# Substitution by substitution: a nanobody against a zinc ribbon protein

The target is a bacterial C4-type zinc ribbon domain-containing protein: MVEGESDERKKSREEVEIINEIKQIDELLSRFERILEELSENGLPEEEVEMILQELRDISSGKENLVTRIRRQIRNLYERFYERYRESAITTINADGFCQACFVRATPRQVADIKTGRKLVFCESCGRILIWRGEDNEKD

The starting binder is a nanobody: QLQLVESGGGLVQAGGSMRLSCAASRNIAYANTGWHRQAPGKQRELVAKIEYRVTEYADSVKGRFTISRDNTKNTVYLQMNSLKVEDTAVYYCAAADEETGRIYWGQGTQVTVSS

In silico complex, binder last:
Amino acid sequence: MVEGESDERKKSREEVEIINEIKQIDELLSRFERILEELSENGLPEEEVEMILQELRDISSGKENLVTRIRRQIRNLYERFYERYRESAITTINADGFCQACFVRATPRQVADIKTGRKLVFCESCGRILIWRGEDNEKD
Amino acid sequence: QLQLVESGGGLVQAGGSMRLSCAASRNIAYANTGWHRQAPGKQRELVAKIEYRVTEYADSVKGRFTISRDNTKNTVYLQMNSLKVEDTAVYYCAAADEETGRIYWGQGTQVTVSS
């Protein structure tokens, strides 16, 4: 626990961490879906298709547990975006602060908040949640 | 570096159709690629994007424009149907580098829709 941090900041950091996990799961789901499509085109044995489908179900169930742990407003936004954009429902900024979904640049203040993971930031242009995937800072 | 070259712009009557092409200097099969436009006196806006198989459209063009990709030619297309005078703008192709997320822009192609 970071000493001196407000309850609101602690909650925001925890939500950012959960959102990062959800994004990783969404990418994994997308990867499995792409593999399944390729294998179906090549006549994959029924047993192997069933194994992949079971993995997708298990991964989706794990994601549901995470989604229930974020605030209802954020969850509703995420679920609406996921239906429309799938793994692109949560997006990243690059090192220069550009939203990877719509290519609009976040403000310097937003970039700082995103890169430190202090709070959830939304793209002002497309409305998606922005996260940082860089290898640099993990703490203030 | 990634280079993007647009083509296919020009003059067209309202109600007409036009197809824009964006040729990339290397493989963009998994790149987040899209079309943006800038009308005189307005800010550049997203028109359509494609990332793998997922497409997205601005509300103002949905149902009239279609983005597609030909991976064998490293080319992204924007099919524009039922064109309106309001679609008049310079259209830019853009793509994000898959590894760095750096955004590369084409030089733009003018589309003019006359009434």

Residues are numbered sequentially along each chain, not by an antibody scheme. Every structure here is a model, and every binding effect is computed rather than measured.

The site combines target loops, which present the aromatic F98 and F103, with helices bearing R34, E37, R84 and Y85. At the start, binder N32, H36, A94, A96, I103 and W105 surround target F103, while CDR2 reaches the helices and target R128. Each variant is made from, and compared with, the best design so far, called the parent.

## 1. What does N32D/Y57R do?

Predicted binding is far weaker. In the parent, N32 in CDR1 hydrogen-bonds to the backbone of target Q100 and rests against target F103, while Y57 in CDR2 only grazes target R84. The variant cannot be placed reliably. Aspartate lacks asparagine's hydrogen-bond donor, and arginine could repel R84, so either substitution may be responsible.

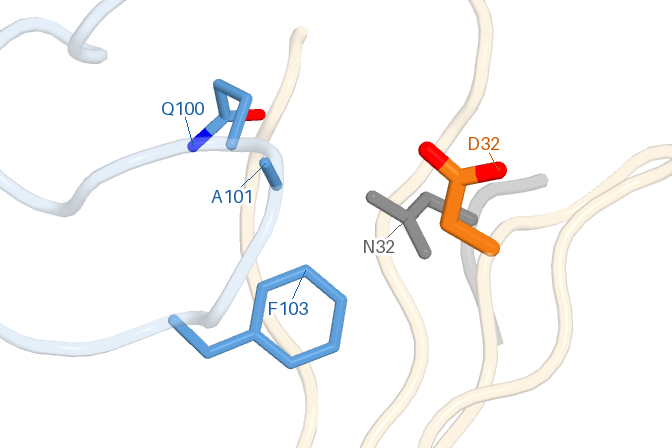
N32D beside target Q100, A101 and F103, with the old side chain in gray, the new one in orange and target residues in blue. Each close-up shows one of several predicted models, with close polar atoms joined by dashes; the text follows the consensus of the predictions, so the two can differ.

## 2. How does A94H/G101H fare?

It scores far below the parent. In CDR3, A94 touches target F103, and the backbone of G101 hydrogen-bonds to target N94 and Q100. Histidine rings may crowd these small positions, though there is no dependable model of the complex to confirm it.

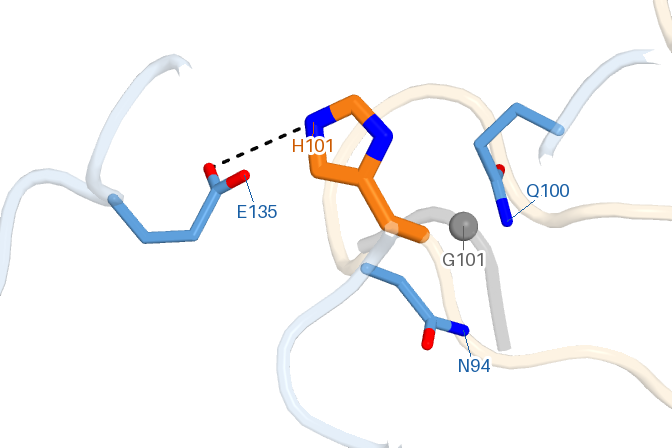
G101H with target N94, Q100 and E135.

## 3. What happens with Y30F?

Computed binding is about the same, and the parent keeps Y30. This CDR1 tyrosine brushes target R34, while phenylalanine lies more fully against it. The hydroxyl appears dispensable here.

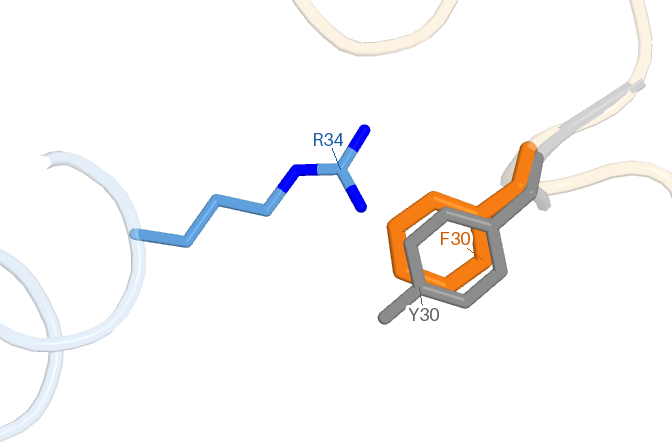
Y30F next to target R34.

## 4. What about R53N/T100D?

This variant is expected to be a much weaker binder. R53 in CDR2 forms a salt bridge with target E37, and T100 in CDR3 just reaches target N94. Neutral asparagine cannot keep that bridge, but the added aspartate could also matter, and the variant's placement is too uncertain to tell.

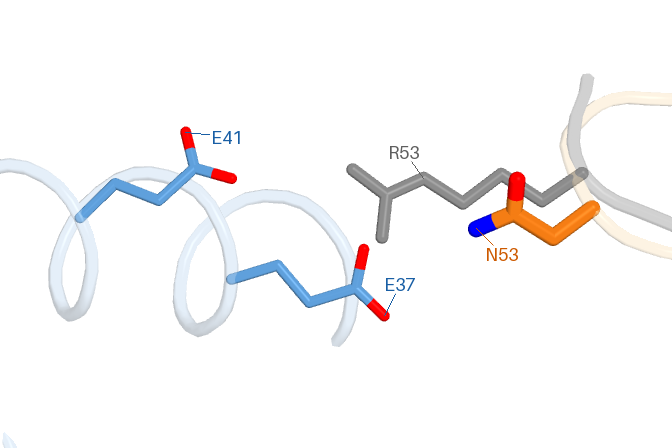
R53N with target E37 and E41.

## 5. How does A96G/I103A compare?

Computed binding drops sharply, and no trustworthy pose emerges. Both original CDR3 residues contact target F103, and binder I103 also meets target F98. Shortening them together plausibly strips too much hydrophobic surface from around those rings.

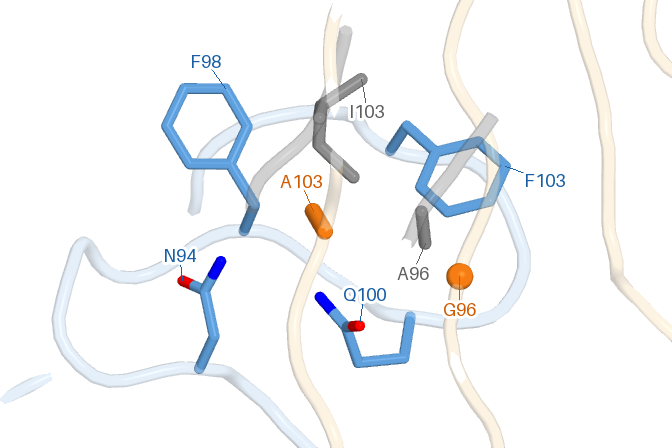
A96G/I103A with target N94, F98, Q100 and F103.

## 6. What is the effect of Y52Q?

The substitution is predicted to be severely damaging. Y52 in CDR2 lies against target R34, a common pairing of aromatic ring and arginine. Glutamine seems a poor stand-in in this parent, but without a reliable structure the reason stays open.

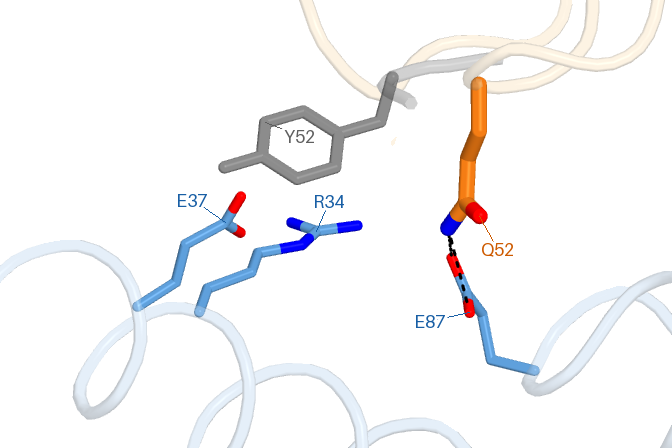
Y52Q with target R34, E37 and E87.

## 7. Where does N32Y/V54M land?

Far below the parent in predicted binding. Tyrosine replaces the small CDR1 amide that bonds to the backbone of target Q100, and methionine lengthens a CDR2 residue that skims target R84 and Y85. Either could be too bulky, although the model settles on no convincing arrangement.

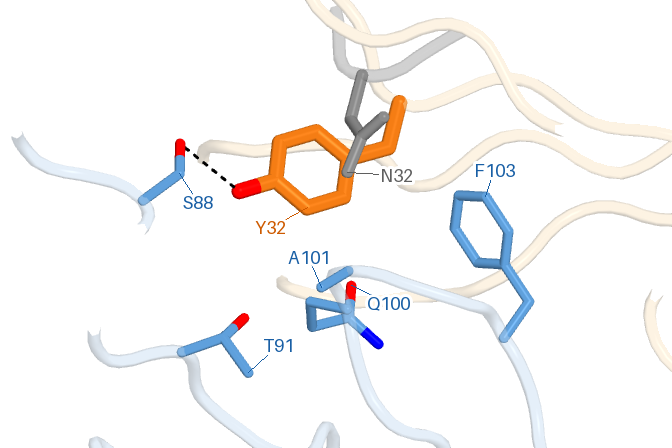
N32Y among target S88, T91, Q100, A101 and F103.

## 8. What does K49V change?

Predicted binding is stronger, and this variant becomes the parent. K49 in CDR2 touches target A101 but holds its positive charge near target R128. Valine is neutral and contacts target C102, so relief of repulsion is a likely explanation.

Nearby charges also change partners. Binder E51 takes over from E56 in the salt bridge to target R128, and binder R53 gains a bridge to target E33 while approaching the like-charged target R86.

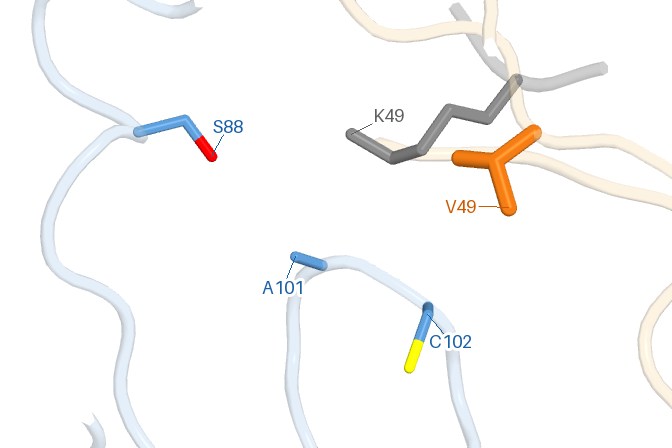
K49V with target S88, A101 and C102.

## 9. How does V49M/E56D perform?

It scores above the parent, and both substitutions carry forward. Where valine contacts target C102, the longer methionine spans A101, C102 and F103. Binder D56 keeps the contacts that E56 makes in the parent: a salt bridge to target R84, plus a hydrogen bond and packing with target Y85. Binder V54 loses its packing against R84.

Methionine's broader nonpolar contact may explain the gain, but neither substitution is tested alone.

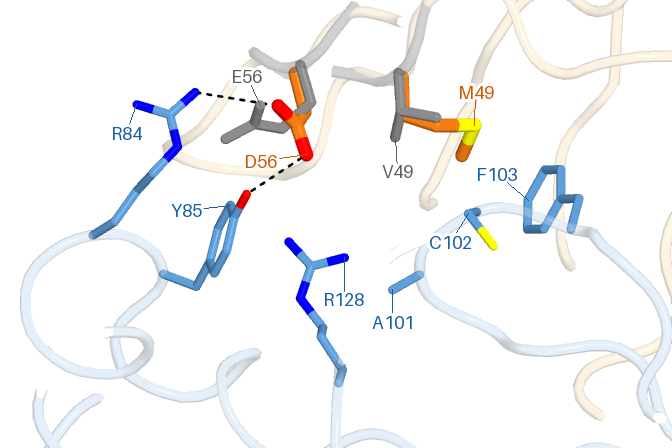
V49M/E56D with target R84, Y85, A101, C102, F103 and R128.

## 10. What comes of M49G/Y52L?

Computed binding falls a long way. Glycine gives up methionine's contacts with target A101, C102 and F103, and leucine trades tyrosine's packing on target R34 for a glancing touch of target E87. Binder E51 also loses its bridge to target R128. A new hydrogen bond from binder N32 to the backbone of target A101 apparently cannot compensate.

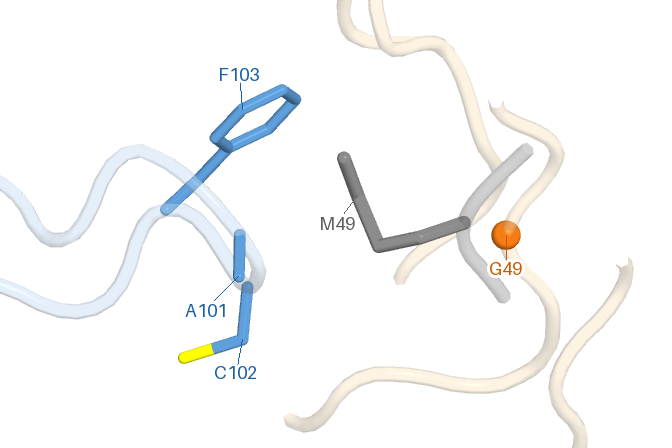
M49G beside target A101, C102 and F103.

## 11. What does A96G/T100Q do?

The variant is expected to be a stronger binder and becomes the parent. Contacts at the substituted positions do not explain this: binder G96 hardly reaches target F103, which alanine packed against, and binder Q100 has no stable partner, where threonine grazed target N94.

Elsewhere, binder E98 gains a salt bridge to target K23, binder N32 bonds to the backbone of target A101, and binder V54 returns to target R84. Binder Y52 leaves target R34, and binder G101 loses its bond to target Q100. CDR3 may be settling differently. Since A96G also appears in variant 5, suspicion there shifts toward I103A, though the parents differ.

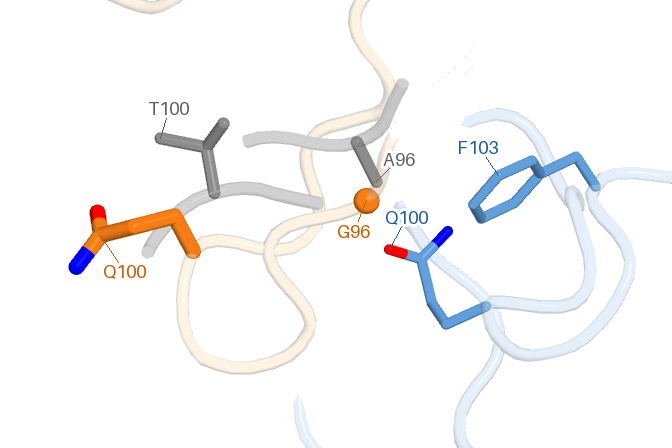
Binder A96G/T100Q with target Q100 and F103.

## 12. How does D56M/A94I turn out?

Predicted binding is weaker. Methionine reaches target C102 and C126 but gives up aspartate's salt bridge to target R84 and hydrogen bond to target Y85. Isoleucine still contacts target F103, yet binder W105 no longer does, which hints at crowding. Binder N32 also loses its bond to target A101, while binder R53 gains a bridge to target E33. Either substitution could account for the decline.

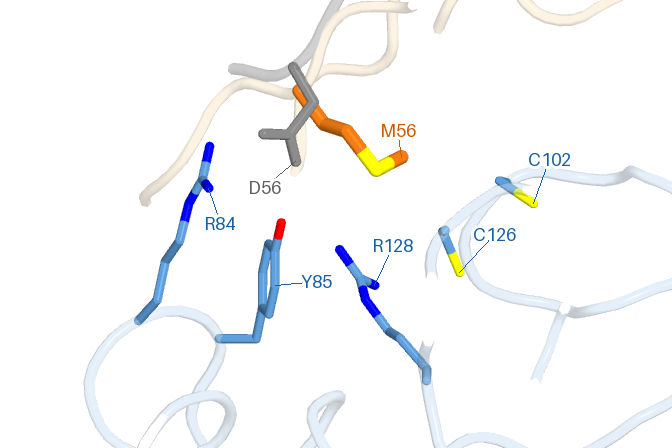
D56M with target R84, Y85, C102, C126 and R128.

## 13. What happens with M49K/Y52G?

The pair is predicted to be damaging. Lysine keeps methionine's contact with target C102 but loses F103, and again puts a positive charge near target R128. Glycine removes the hydrogen bond that binder Y52 now makes to target E37. The result fits the repulsion proposed for variant 8, though both substitutions may contribute.

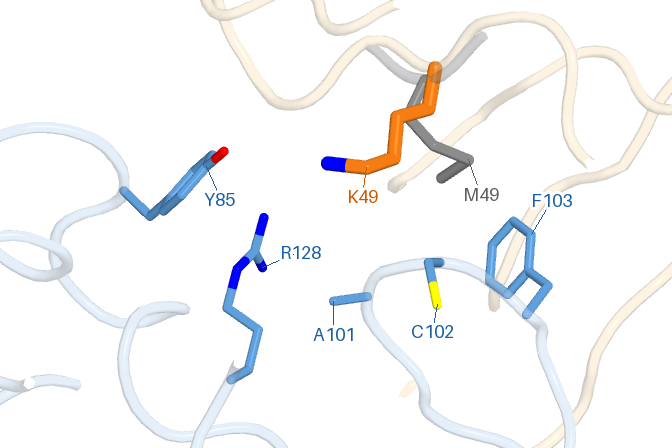
M49K with target Y85, A101, C102, F103 and R128.

## 14. What about Y52R?

It is predicted to be tolerated, scoring about level with the parent, so Y52 stays. Arginine turns the hydrogen bond with target E37 into a salt bridge, but sits near the positive target R34. Attraction and repulsion may roughly cancel.

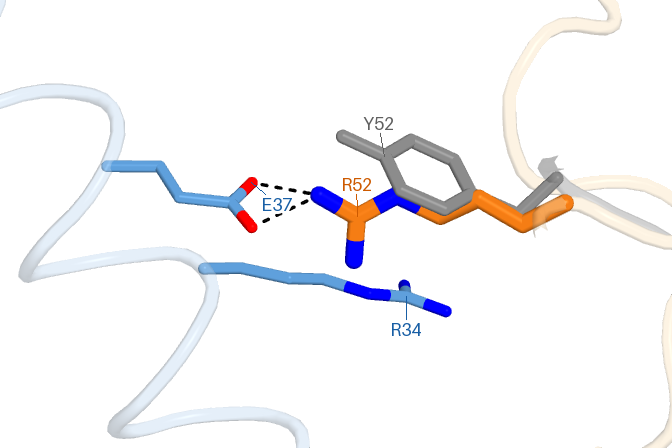
Y52R with target R34 and E37.

## 15. How does Y30L/V54L fare?

Computed binding goes down. Binder Y30 rests on target R34 in this parent, whereas L30 finds no lasting contact. Binder L54 meets target R84 and Y85 just as valine does, and binder N32 loses its bond to target A101. Because Y30F was tolerated, losing the ring is a plausible cause, but V54L cannot be excluded.

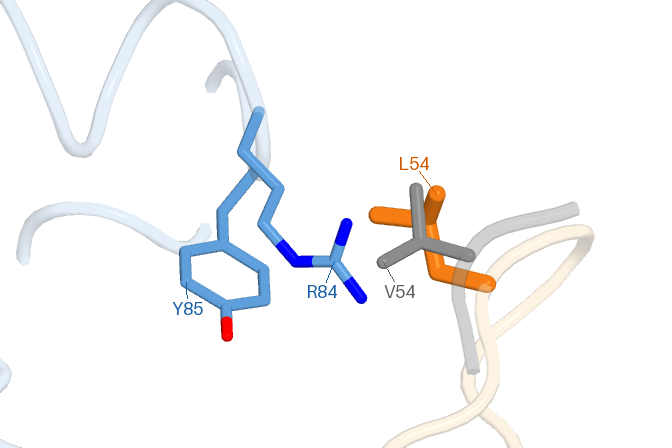
V54L against target R84 and Y85.

## The resulting design

The best design overall is variant 11: QLQLVESGGGLVQAGGSMRLSCAASRNIAYANTGWHRQAPGKQRELVAMIEYRVTDYADSVKGRFTISRDNTKNTVYLQMNSLKVEDTAVYYCAAGDEEQGRIYWGQGTQVTVSS

It carries K49M/E56D/A96G/T100Q relative to the start, and its predicted binding is far stronger, with a confidently modelled interface.

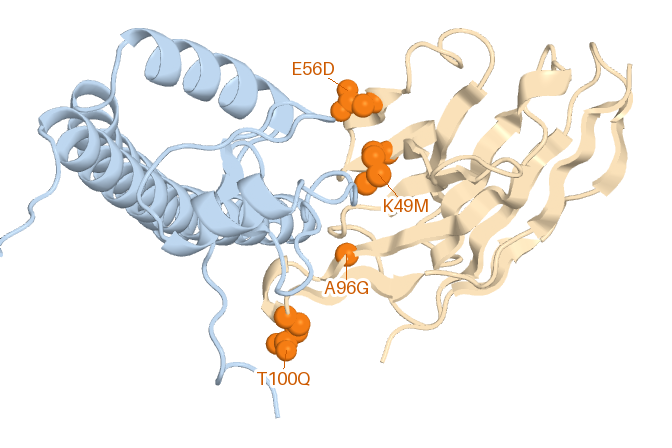
The final complex, with the target in pale blue, the binder in pale orange and side chains that differ from the start as orange spheres.

## What this target wants from a binder

The predictions favor a snug enclosure for target F103, built from binder N32, H36, M49, A94, I103 and W105. Position 49 does best with a hydrophobic side chain, and methionine reaches more of the target loop than valine. The favored design keeps a small amide at 32 for hydrogen bonds to the target backbone, a small residue at 94 and a larger hydrophobic one at 103, although the evidence for these comes from paired substitutions.

Around that core, the models favor acidic binder residues facing basic target ones: E51 with R128, D56 with R84 and E98 with K23. They also favor an aromatic ring at binder position 30 beside target R34, and tyrosine or arginine at 52 to reach target E37. Binder V54 supplies compact packing against target R84 and Y85, and the backbone of binder G101 bonds to target N94.

In the binder, the predictions argue most directly against lysine at 49 and glutamine at 52. With less certainty, they discourage glycine at 49, added bulk at 94 or 101, trimming I103, replacing N32 or R53, and losing the acid at 56.